The target is Mini-ribonuclease 3 from an uncultured Romboutsia species, possibly one domain of it: HKSAVKYVNAKAQATIIHNIENQLTEDELRIYKRGRNQKSHTSPKNADIIDYKHATGFEALIGYLYLDKNYERLDYIISEGIKIIENNM

The starting antibody Fv, numbered sequentially along each chain, is: VH: EVQLVESGGGVVQPGRSLRLSCAASGFTFKIYSMHWVRQAPGKGPEWVAVIYGVTGYKHSADSVKGRFTISRDNSFNTLYLQMNSLGPEDTAVYYCARLEYSKSSRRPGPYFDFWGQGTLVTVSS VL: QSVLTQPPSVSGAPGQRVTISCTGSSSDSVMRNNIHWYQQLPGRAPKLLIFDNNQRPSGVPDRFSGSKSGTSASLAITGLQTEDEAYYYCQSFDDSLQRTVFGGGTKVTVL

The predicted pose of the binder on its target:
């Protein structure tokens, strides 16, 4: 379950951002891009590295919204991500 | 074909409790934030409470804090409102409502795209 | 006092134009976000009429229009018809309180 979602997540995160980019603030988009492009400091073996890098972008955005206590944006962005992931499955 | 159907309203005495239900169909309930909004006779709507679909975080208006508890059962696509220590000021039609966002604005601000028919709660001696 | 202020009533003859204002109180937090409008016919639940200041959902006639400027939003009804007699509510989201806020409502009377 989670392995299949993580394996597709790299393209799914790009698709999510493309679909909702016009709804992200500049700060939100910046946070996502920084997390996506962050170099791995520890390498899980093989395919996990690819999943880890792309998942970090989305997780960074989620962490930012959580720490900012912006629960409305947090829940909206996660729910859109789930809708897009389910459509790709 | 989104449908929201409230139930559980009625006449109760002050200090009593009541539990409202809202049956949802026609959409993926578990990922939508759901709200209770009430409307006292002759007044405008008043937001009561939210439960977020994914995180499960919830909060409520100051006027009902500590007395009302919003909850959901995603297995049965049902939203609940447990109302304790009811007073006359709680007399209203209670609506469940689905929160939605526009994809056409960078600051969309959420809105309620679907409302149930409402269920009347009357608190009187 | 209400955070979003609407006039209690407006009236017009059939075919006329009426407007309903929605203004924020001294707090800017409720007018930062888009304003949405709901129509409530007698005995019915509110129904979404305008979202994102000026967008009409499918099925809403183009004689309903909305606008927002600074601290004020407006709903206009042109070509007023008898079935437009209803209450109209504006709504926003307060970022600071993370809460939905409604205006007190405006009764539109068709003369």
């Amino acid at each position: 379950h989670k392995s299949a979602v993580k394996y597709v997540n790299a393209k799914a995160q790009a698709t999510i951002i493309h679909n909702i980019e016009n709804q992200l603030t500049e700060d939100e988009l910046r946070i996502y891009k920084r997390g996506r492009n962050q170099k791995s400091h520890t390498s899980p073996k093989n395919a996990d590295i690819i999943d880890y890098k792309h998942a970090t972008g989305f997780e960074a955005l989620i962490g930012y919204l959580y720490l900012d206590k912006n629960y409305e944006r947090l829940d909206y962005i996660i729910s859109e991500g789930i809708k897009i992931i389910e459509n790709n499955m | 074909e989104v449908q929201l159907v409230e139930s559980g309203g009625g006449v109760v005495q002050p200090g009593r409790s009541l539990r409202l239900s809202c049956a949802a169909s026609g959409f993926t309930f578990k990922i939508y934030s759901m709200h209770w909004v009430r409307q006292a006779p002759g007044k405008g709507p008043e937001w009561v409470a939210v439960i977020y679909g994914v995180t499960g975080y919830k909060h409520s208006a100051d006027s009902v804090k500590g007395r009302f508890t919003i909850s959901r059962d995603n297995s049965f696509n049902t939203l609940y409102l447990q109302m304790n220590s009811l007073g006359p000021e709680d007399t209203a039609v209670y609506y469940c409502a689905r929160l939605e966002y526009s994809k056409s604005s960078r600051r969309p601000g959420p809105y309620f795209d679907f409302w149930g028919q409402g269920t009347l709660v009357t608190v009187s001696s | 006092q209400s955070v979003l202020t609407q006039p209690p009533s407006v009236s017009g003859a059939p075919g006329q134009r009426v407007t309903i204002s929605c203004t924020g109180s001294s707090s800017d937090s409720v007018m930062r976000n888009n304003i949405h409008w709901y129509q409530q016919l007698p005995g019915r639940a509110p129904k979404l009429l305008i979202f994102d200041n000026n967008q009409r959902p499918s099925g809403v006639p183009d004689r309903f229009s909305g606008s927002k400027s600074g601290t004020s939003a407006s709903l206009a009804i042109t070509g007023l018809q008898t079935e437009d007699e209803a209450y109209y509510y504006c709504q926003s989201f307060d970022d600071s309180l993370q809460r939905t806020v409604f205006g007190g409502g405006t009764k539109v009377t068709v003369l």

All structures and effects on binding here are a model's predictions, and none has been measured.

Problem: VH V54 touches target D75, I78, S79 and I82, and VL F93 rests against target E72. What do VH V54T and VL F93K do?

Solution: The design scores level with the start, which remains the running best. VH T54 adds a hydrogen bond to target D75 and VL K93 forms a salt bridge with target E72. However, VH T55 loses its bonds to target D75, perhaps cancelling the gains.

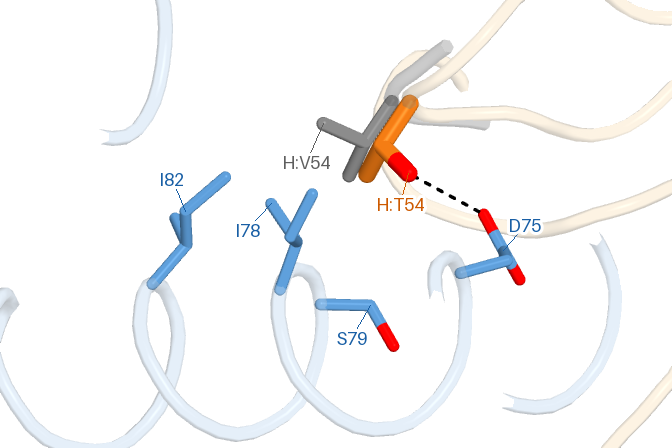
VH V54T beside target D75, I78, S79 and I82, with the old side chain gray, the new one orange and target residues blue. Dashes in these pictures mark polar contacts in a single prediction; only those that persist from model to model count as bonds in the text.

Problem: VH S33 hydrogen-bonds to target D75, and VH Y57 lies against target Y71. How do VH S33Y and Y57F fare?

Solution: The calculation disfavors them and gives no reliable placement of the antibody. Tyrosine may be too bulky to replace the small serine.

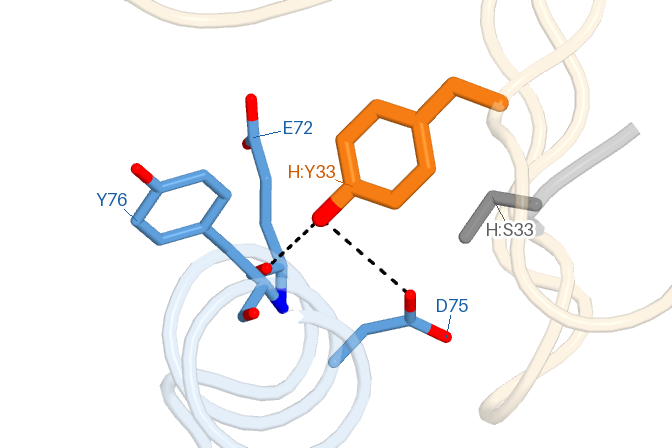
VH S33Y near target E72, D75 and Y76.

Problem: The backbones of VH G53 and V54 bond to target D75, and VL Q98 bonds to the backbone of target E72. What follows from VH G53K, VH V54H and VL Q98M?

Solution: A weaker binder is expected, with an uncertain binding geometry. Larger side chains could crowd the loop around target D75, and methionine lacks glutamine's hydrogen-bonding amide.

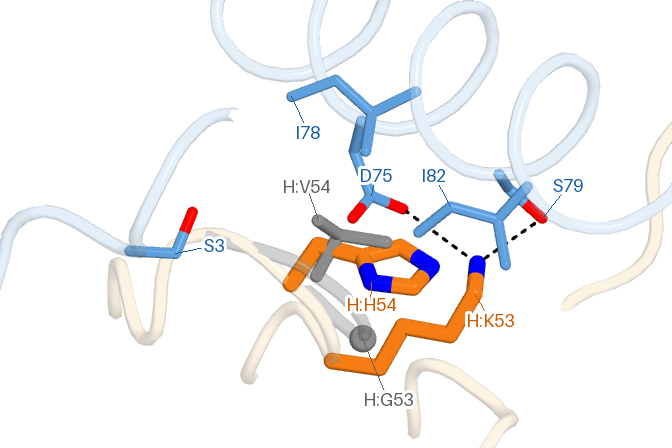
VH V54H and G53K near target S3, D75, I78, S79 and I82.

Problem: VH Y32 bonds to target K83, while VH Y52 covers target Y71, E72 and D75. What about VH Y32W and Y52N?

Solution: This design scores below the start and cannot be placed with confidence. Asparagine probably covers less of that patch than tyrosine does.

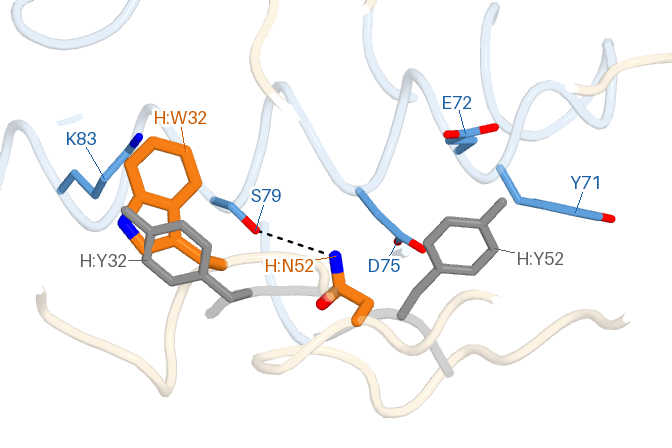
VH Y52N and Y32W with target Y71, E72, D75, S79 and K83.

Problem: VH K103 touches target Q23 and forms a salt bridge with target E80, while VH S105 grazes target N22 and Q23. How do VH K103S and S105L compare?

Solution: The modelled interface deteriorates, leaving no dependable structure. Removing the charge that pairs with target E80 is one possible cause.

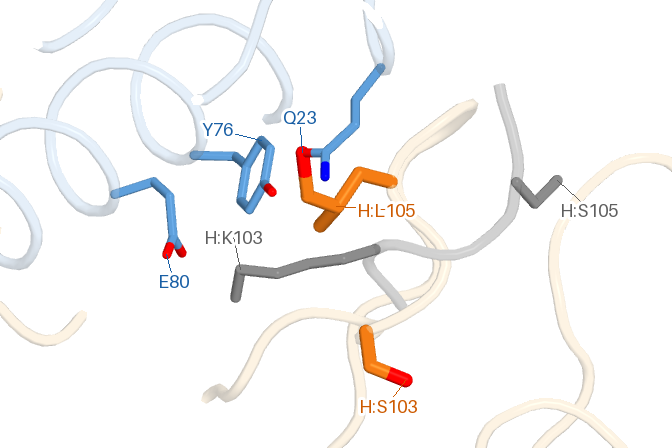
VH K103S and S105L near target Q23, Y76 and E80.

Problem: VH Y52 covers target Y71, E72 and D75, VH S102 brushes target Q23, and VH R106 bonds to the backbone of target E21 and L24. What do VH Y52R, S102W and R106N bring?

Solution: Predicted binding weakens, and the arrangement is unresolved. Losing both an aromatic ring and arginine's long reach may be costly.

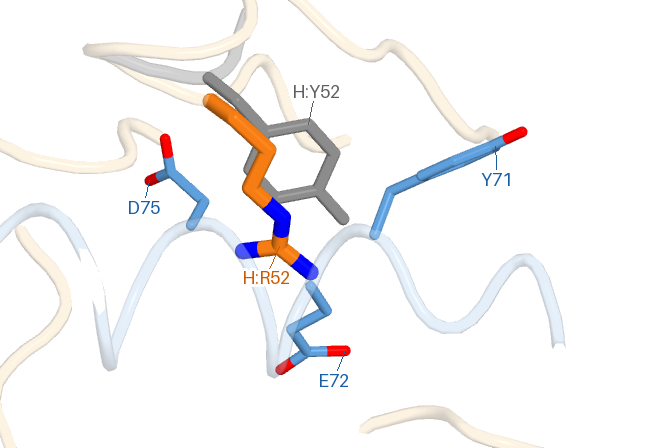
VH Y52R beside target Y71, E72 and D75.

Problem: With the same contacts to target Q23, E21 and L24 at stake, what happens with VH S102Q and R106W?

Solution: These are disfavored too, without a trustworthy model of the complex. Tryptophan is unlikely to reproduce arginine's hydrogen bonds to the target backbone.

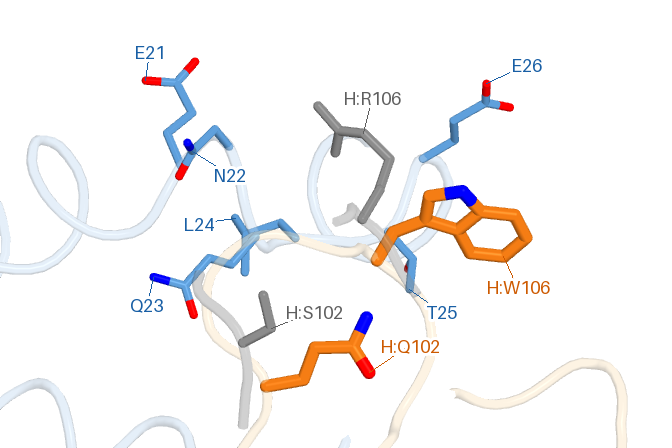
VH R106W and S102Q along target E21 to E26.

Problem: VH V54 touches target D75, I78, S79 and I82, and VH Y57 meets target Y71. What is the effect of VH V54T with Y57I?

Solution: The modelled interface improves, and this becomes the running best. VH T54 keeps the backbone bond to target D75 and contact with target I78 and S79, while VH I57 still meets target Y71. Elsewhere, VL Q98 reaches target N70, and VH E100 no longer sits close to target E80. Less charge repulsion may help, though neither substitution is tested alone.

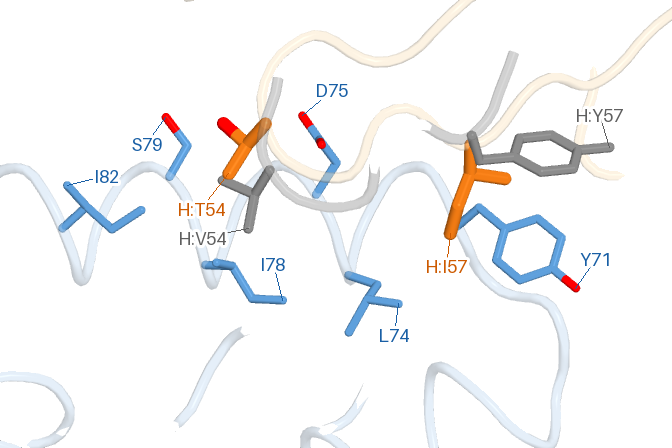
VH V54T and Y57I with target Y71, L74, D75, I78, S79 and I82.

Problem: VH Y52 and I57 both touch target Y71, and VL F93 touches target E72. How do VH Y52I, VH I57R and VL F93L perform?

Solution: They score far below the running best, with no credible placement. Two rings disappear and a charge replaces a hydrophobic contact, which plausibly disrupts packing here.

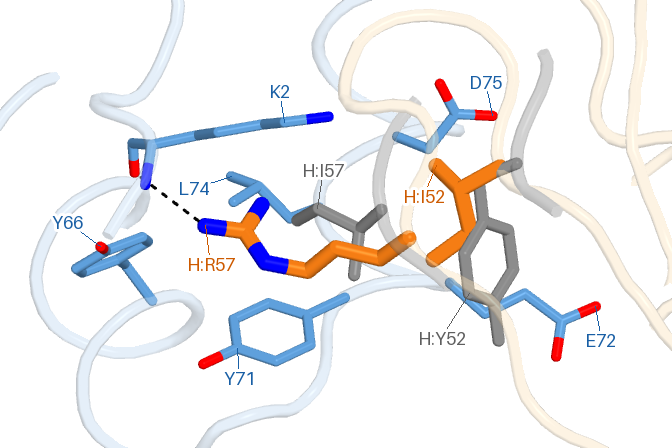
VH Y52I and I57R with target K2, Y66, Y71, E72, L74 and D75.

Problem: VH G53 now only skims target D75, VH R106 bonds to the backbone of target L24, and VH P110 rests on target E72. What comes of VH G53T, R106N and P110N?

Solution: The design is expected to be a weaker binder, and its orientation is uncertain. Replacing glycine and proline may reshape two loops at once.

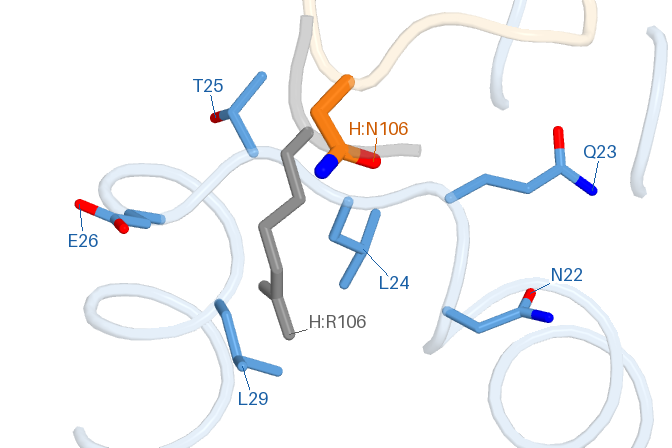
VH R106N near target N22 to E26 and L29.

Problem: VH R106 holds the backbone of target L24, and VL F93 lies on target E72. What do VH R106H and VL F93L change?

Solution: The calculation disfavors the pair and settles on no clear complex. Histidine may fall short of that backbone, while leucine offers the glutamate neither a ring nor a charge.

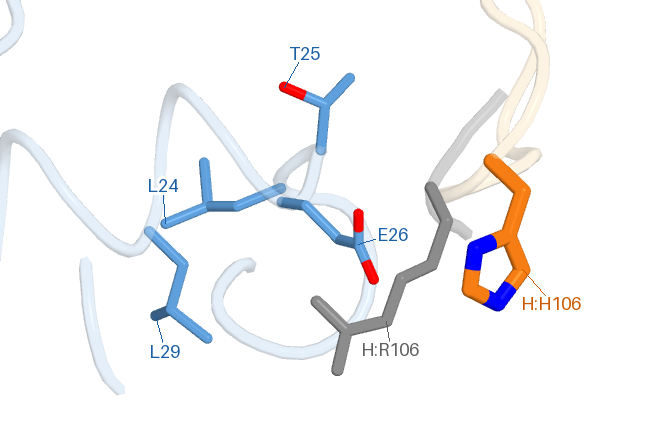
VH R106H near target L24, T25, E26 and L29.

Problem: VH Y52 and P110 both touch target E72, and VH R106 bonds to target L24. How do VH Y52F, R106K and P110R fare?

Solution: The design scores below the running best, again without a reliable structure. Two substitutions are conservative, so the lost proline is a suspect, but the tyrosine hydroxyl could also matter.

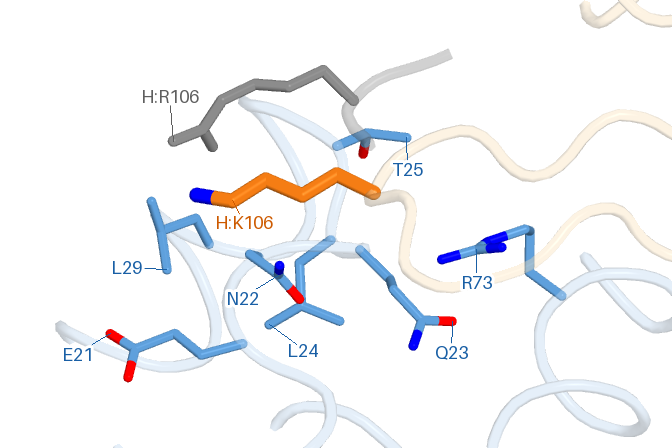
VH R106K, laid onto the earlier design's pose, near target E21 to T25, L29 and R73.

Problem: VH R107 grazes target T25, and VL F93 contacts target E72. What results from VH R107Y and VL F93K?

Solution: A stronger binder is predicted, and both substitutions join the running best. VH Y107 settles against target T25, and VL K93 hydrogen-bonds to target N70. VH Y52 and Y101 gain bonds to target E72 and D75 respectively, and VH H59 meets target Y71. The ring and the lysine may together seat the antibody more closely.

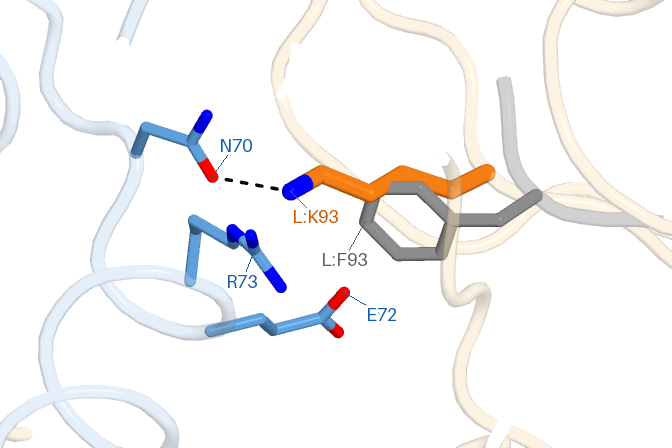
VL F93K beside target N70, E72 and R73.

Problem: VL S29 and M31 make no lasting contact with the target. What do VL S29I and M31R do?

Solution: The modelled interface deteriorates. Neither new residue engages the target, and VL Q98 loses a hydrogen bond to target N70, so any effect is presumably indirect.

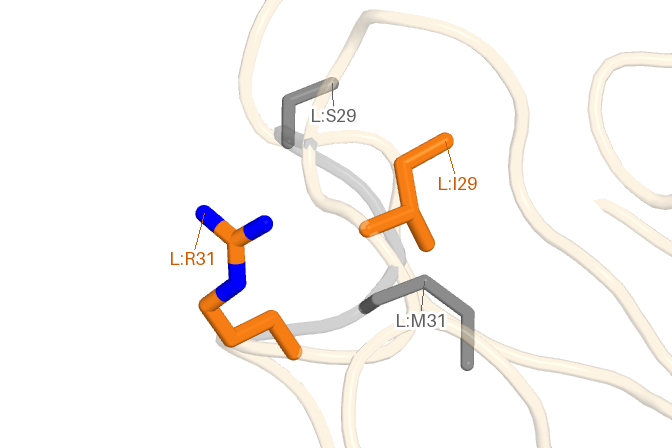
VL S29I and M31R, with the old binder laid onto the new pose and no target residue close enough to draw.

Problem: VH G53 skims target D75, and VH R106 now only brushes target N22 to E26. What about VH G53A and R106M?

Solution: The calculation strongly disfavors them. VH M106 remains loosely engaged. VH A53 and T54 gain bonds to target D75, but VH T55 loses its own, and VH Y52 loses its bond to the backbone of target E72. The new contacts apparently fail to compensate.

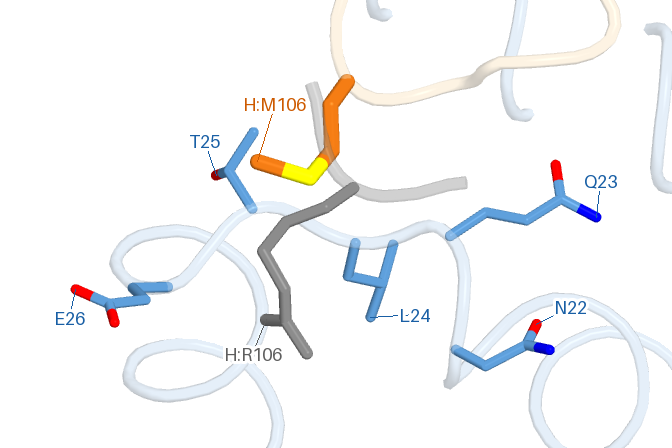
VH R106M along target N22 to E26.

Problem: VH Y101 touches target Y76 and bonds to target E72 and D75, while VH R106 lightly contacts target N22 to E26. How do VH Y101N and R106K compare?

Solution: Predicted binding is essentially unchanged, so the running best stays. VH N101 retains only the contact with target Y76, but VH K106 forms a salt bridge with target E26, possibly offsetting the loss.

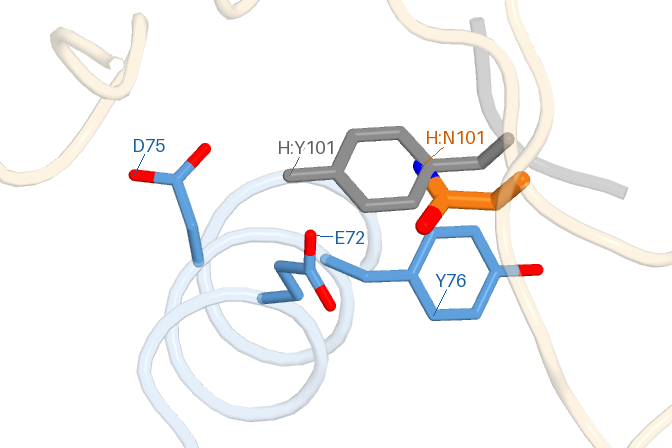
VH Y101N near target E72, D75 and Y76.

Problem: VH I31 and Y32 no longer contact the target consistently, and VH G53 grazes target D75. What follows from VH I31T, Y32K and G53S?

Solution: The design scores above the running best and replaces it. VH T31 and K32 make no stable contact, VH S53 only brushes target D75, and VH S33 loses its bond to that aspartate. These contacts do not explain the gain.

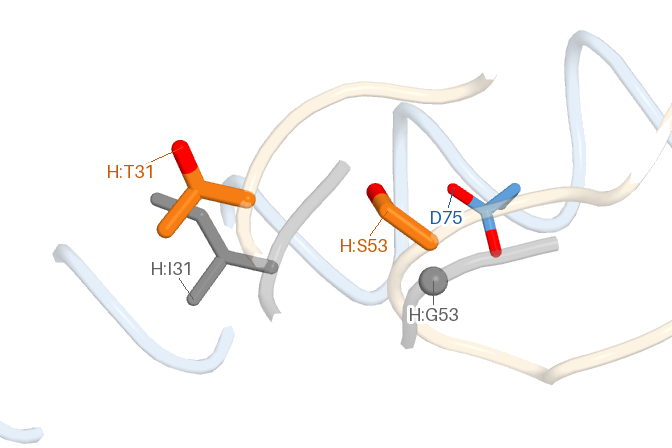
VH G53S and I31T, with target D75.

The best design overall carries VH I31T, Y32K, G53S, V54T, Y57I and R107Y, plus VL F93K. It is expected to be a far stronger binder than the start, with moderate confidence in the modelled interface.

Its sequence is: VH: EVQLVESGGGVVQPGRSLRLSCAASGFTFKTKSMHWVRQAPGKGPEWVAVIYSTTGIKHSADSVKGRFTISRDNSFNTLYLQMNSLGPEDTAVYYCARLEYSKSSRYPGPYFDFWGQGTLVTVSS VL: QSVLTQPPSVSGAPGQRVTISCTGSSSDSVMRNNIHWYQQLPGRAPKLLIFDNNQRPSGVPDRFSGSKSGTSASLAITGLQTEDEAYYYCQSKDDSLQRTVFGGGTKVTVL

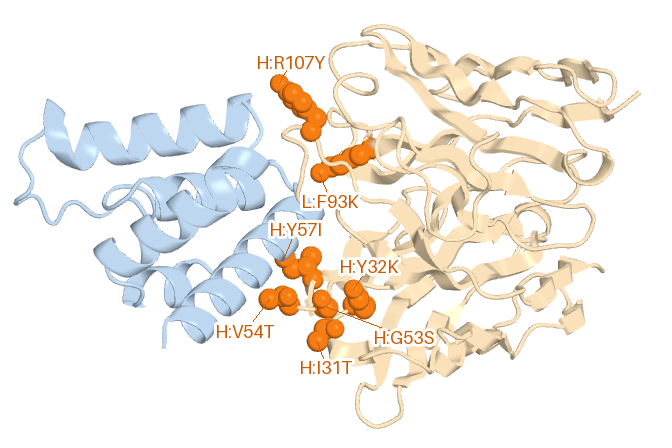
The final complex, with the target pale blue, the binder pale orange and the changed side chains as orange spheres.

The predictions favor a binder centered on the helix bearing target Y71, E72 and D75. Tyrosine at VH 52 covers all three, threonines at VH 54 and 55 hydrogen-bond to the aspartate, and VH I57 and H59 pack against the target tyrosine. VH Y101 and P110 flank target E72, which pairs with a lysine at VL 93. At the edges, VL Q98 bonds to target D68, VL R32 pairs with target D27, VH R106 holds the backbone of target L24, and VH Y107 engages target E26.

The calculations suggest avoiding replacement of VH Y52 or P110, loss of the VH T55 bonds, large side chains at VH 53, uncharged residues at VH 106 and leucine at VL 93. Because every design combines substitutions, each preference remains an inference.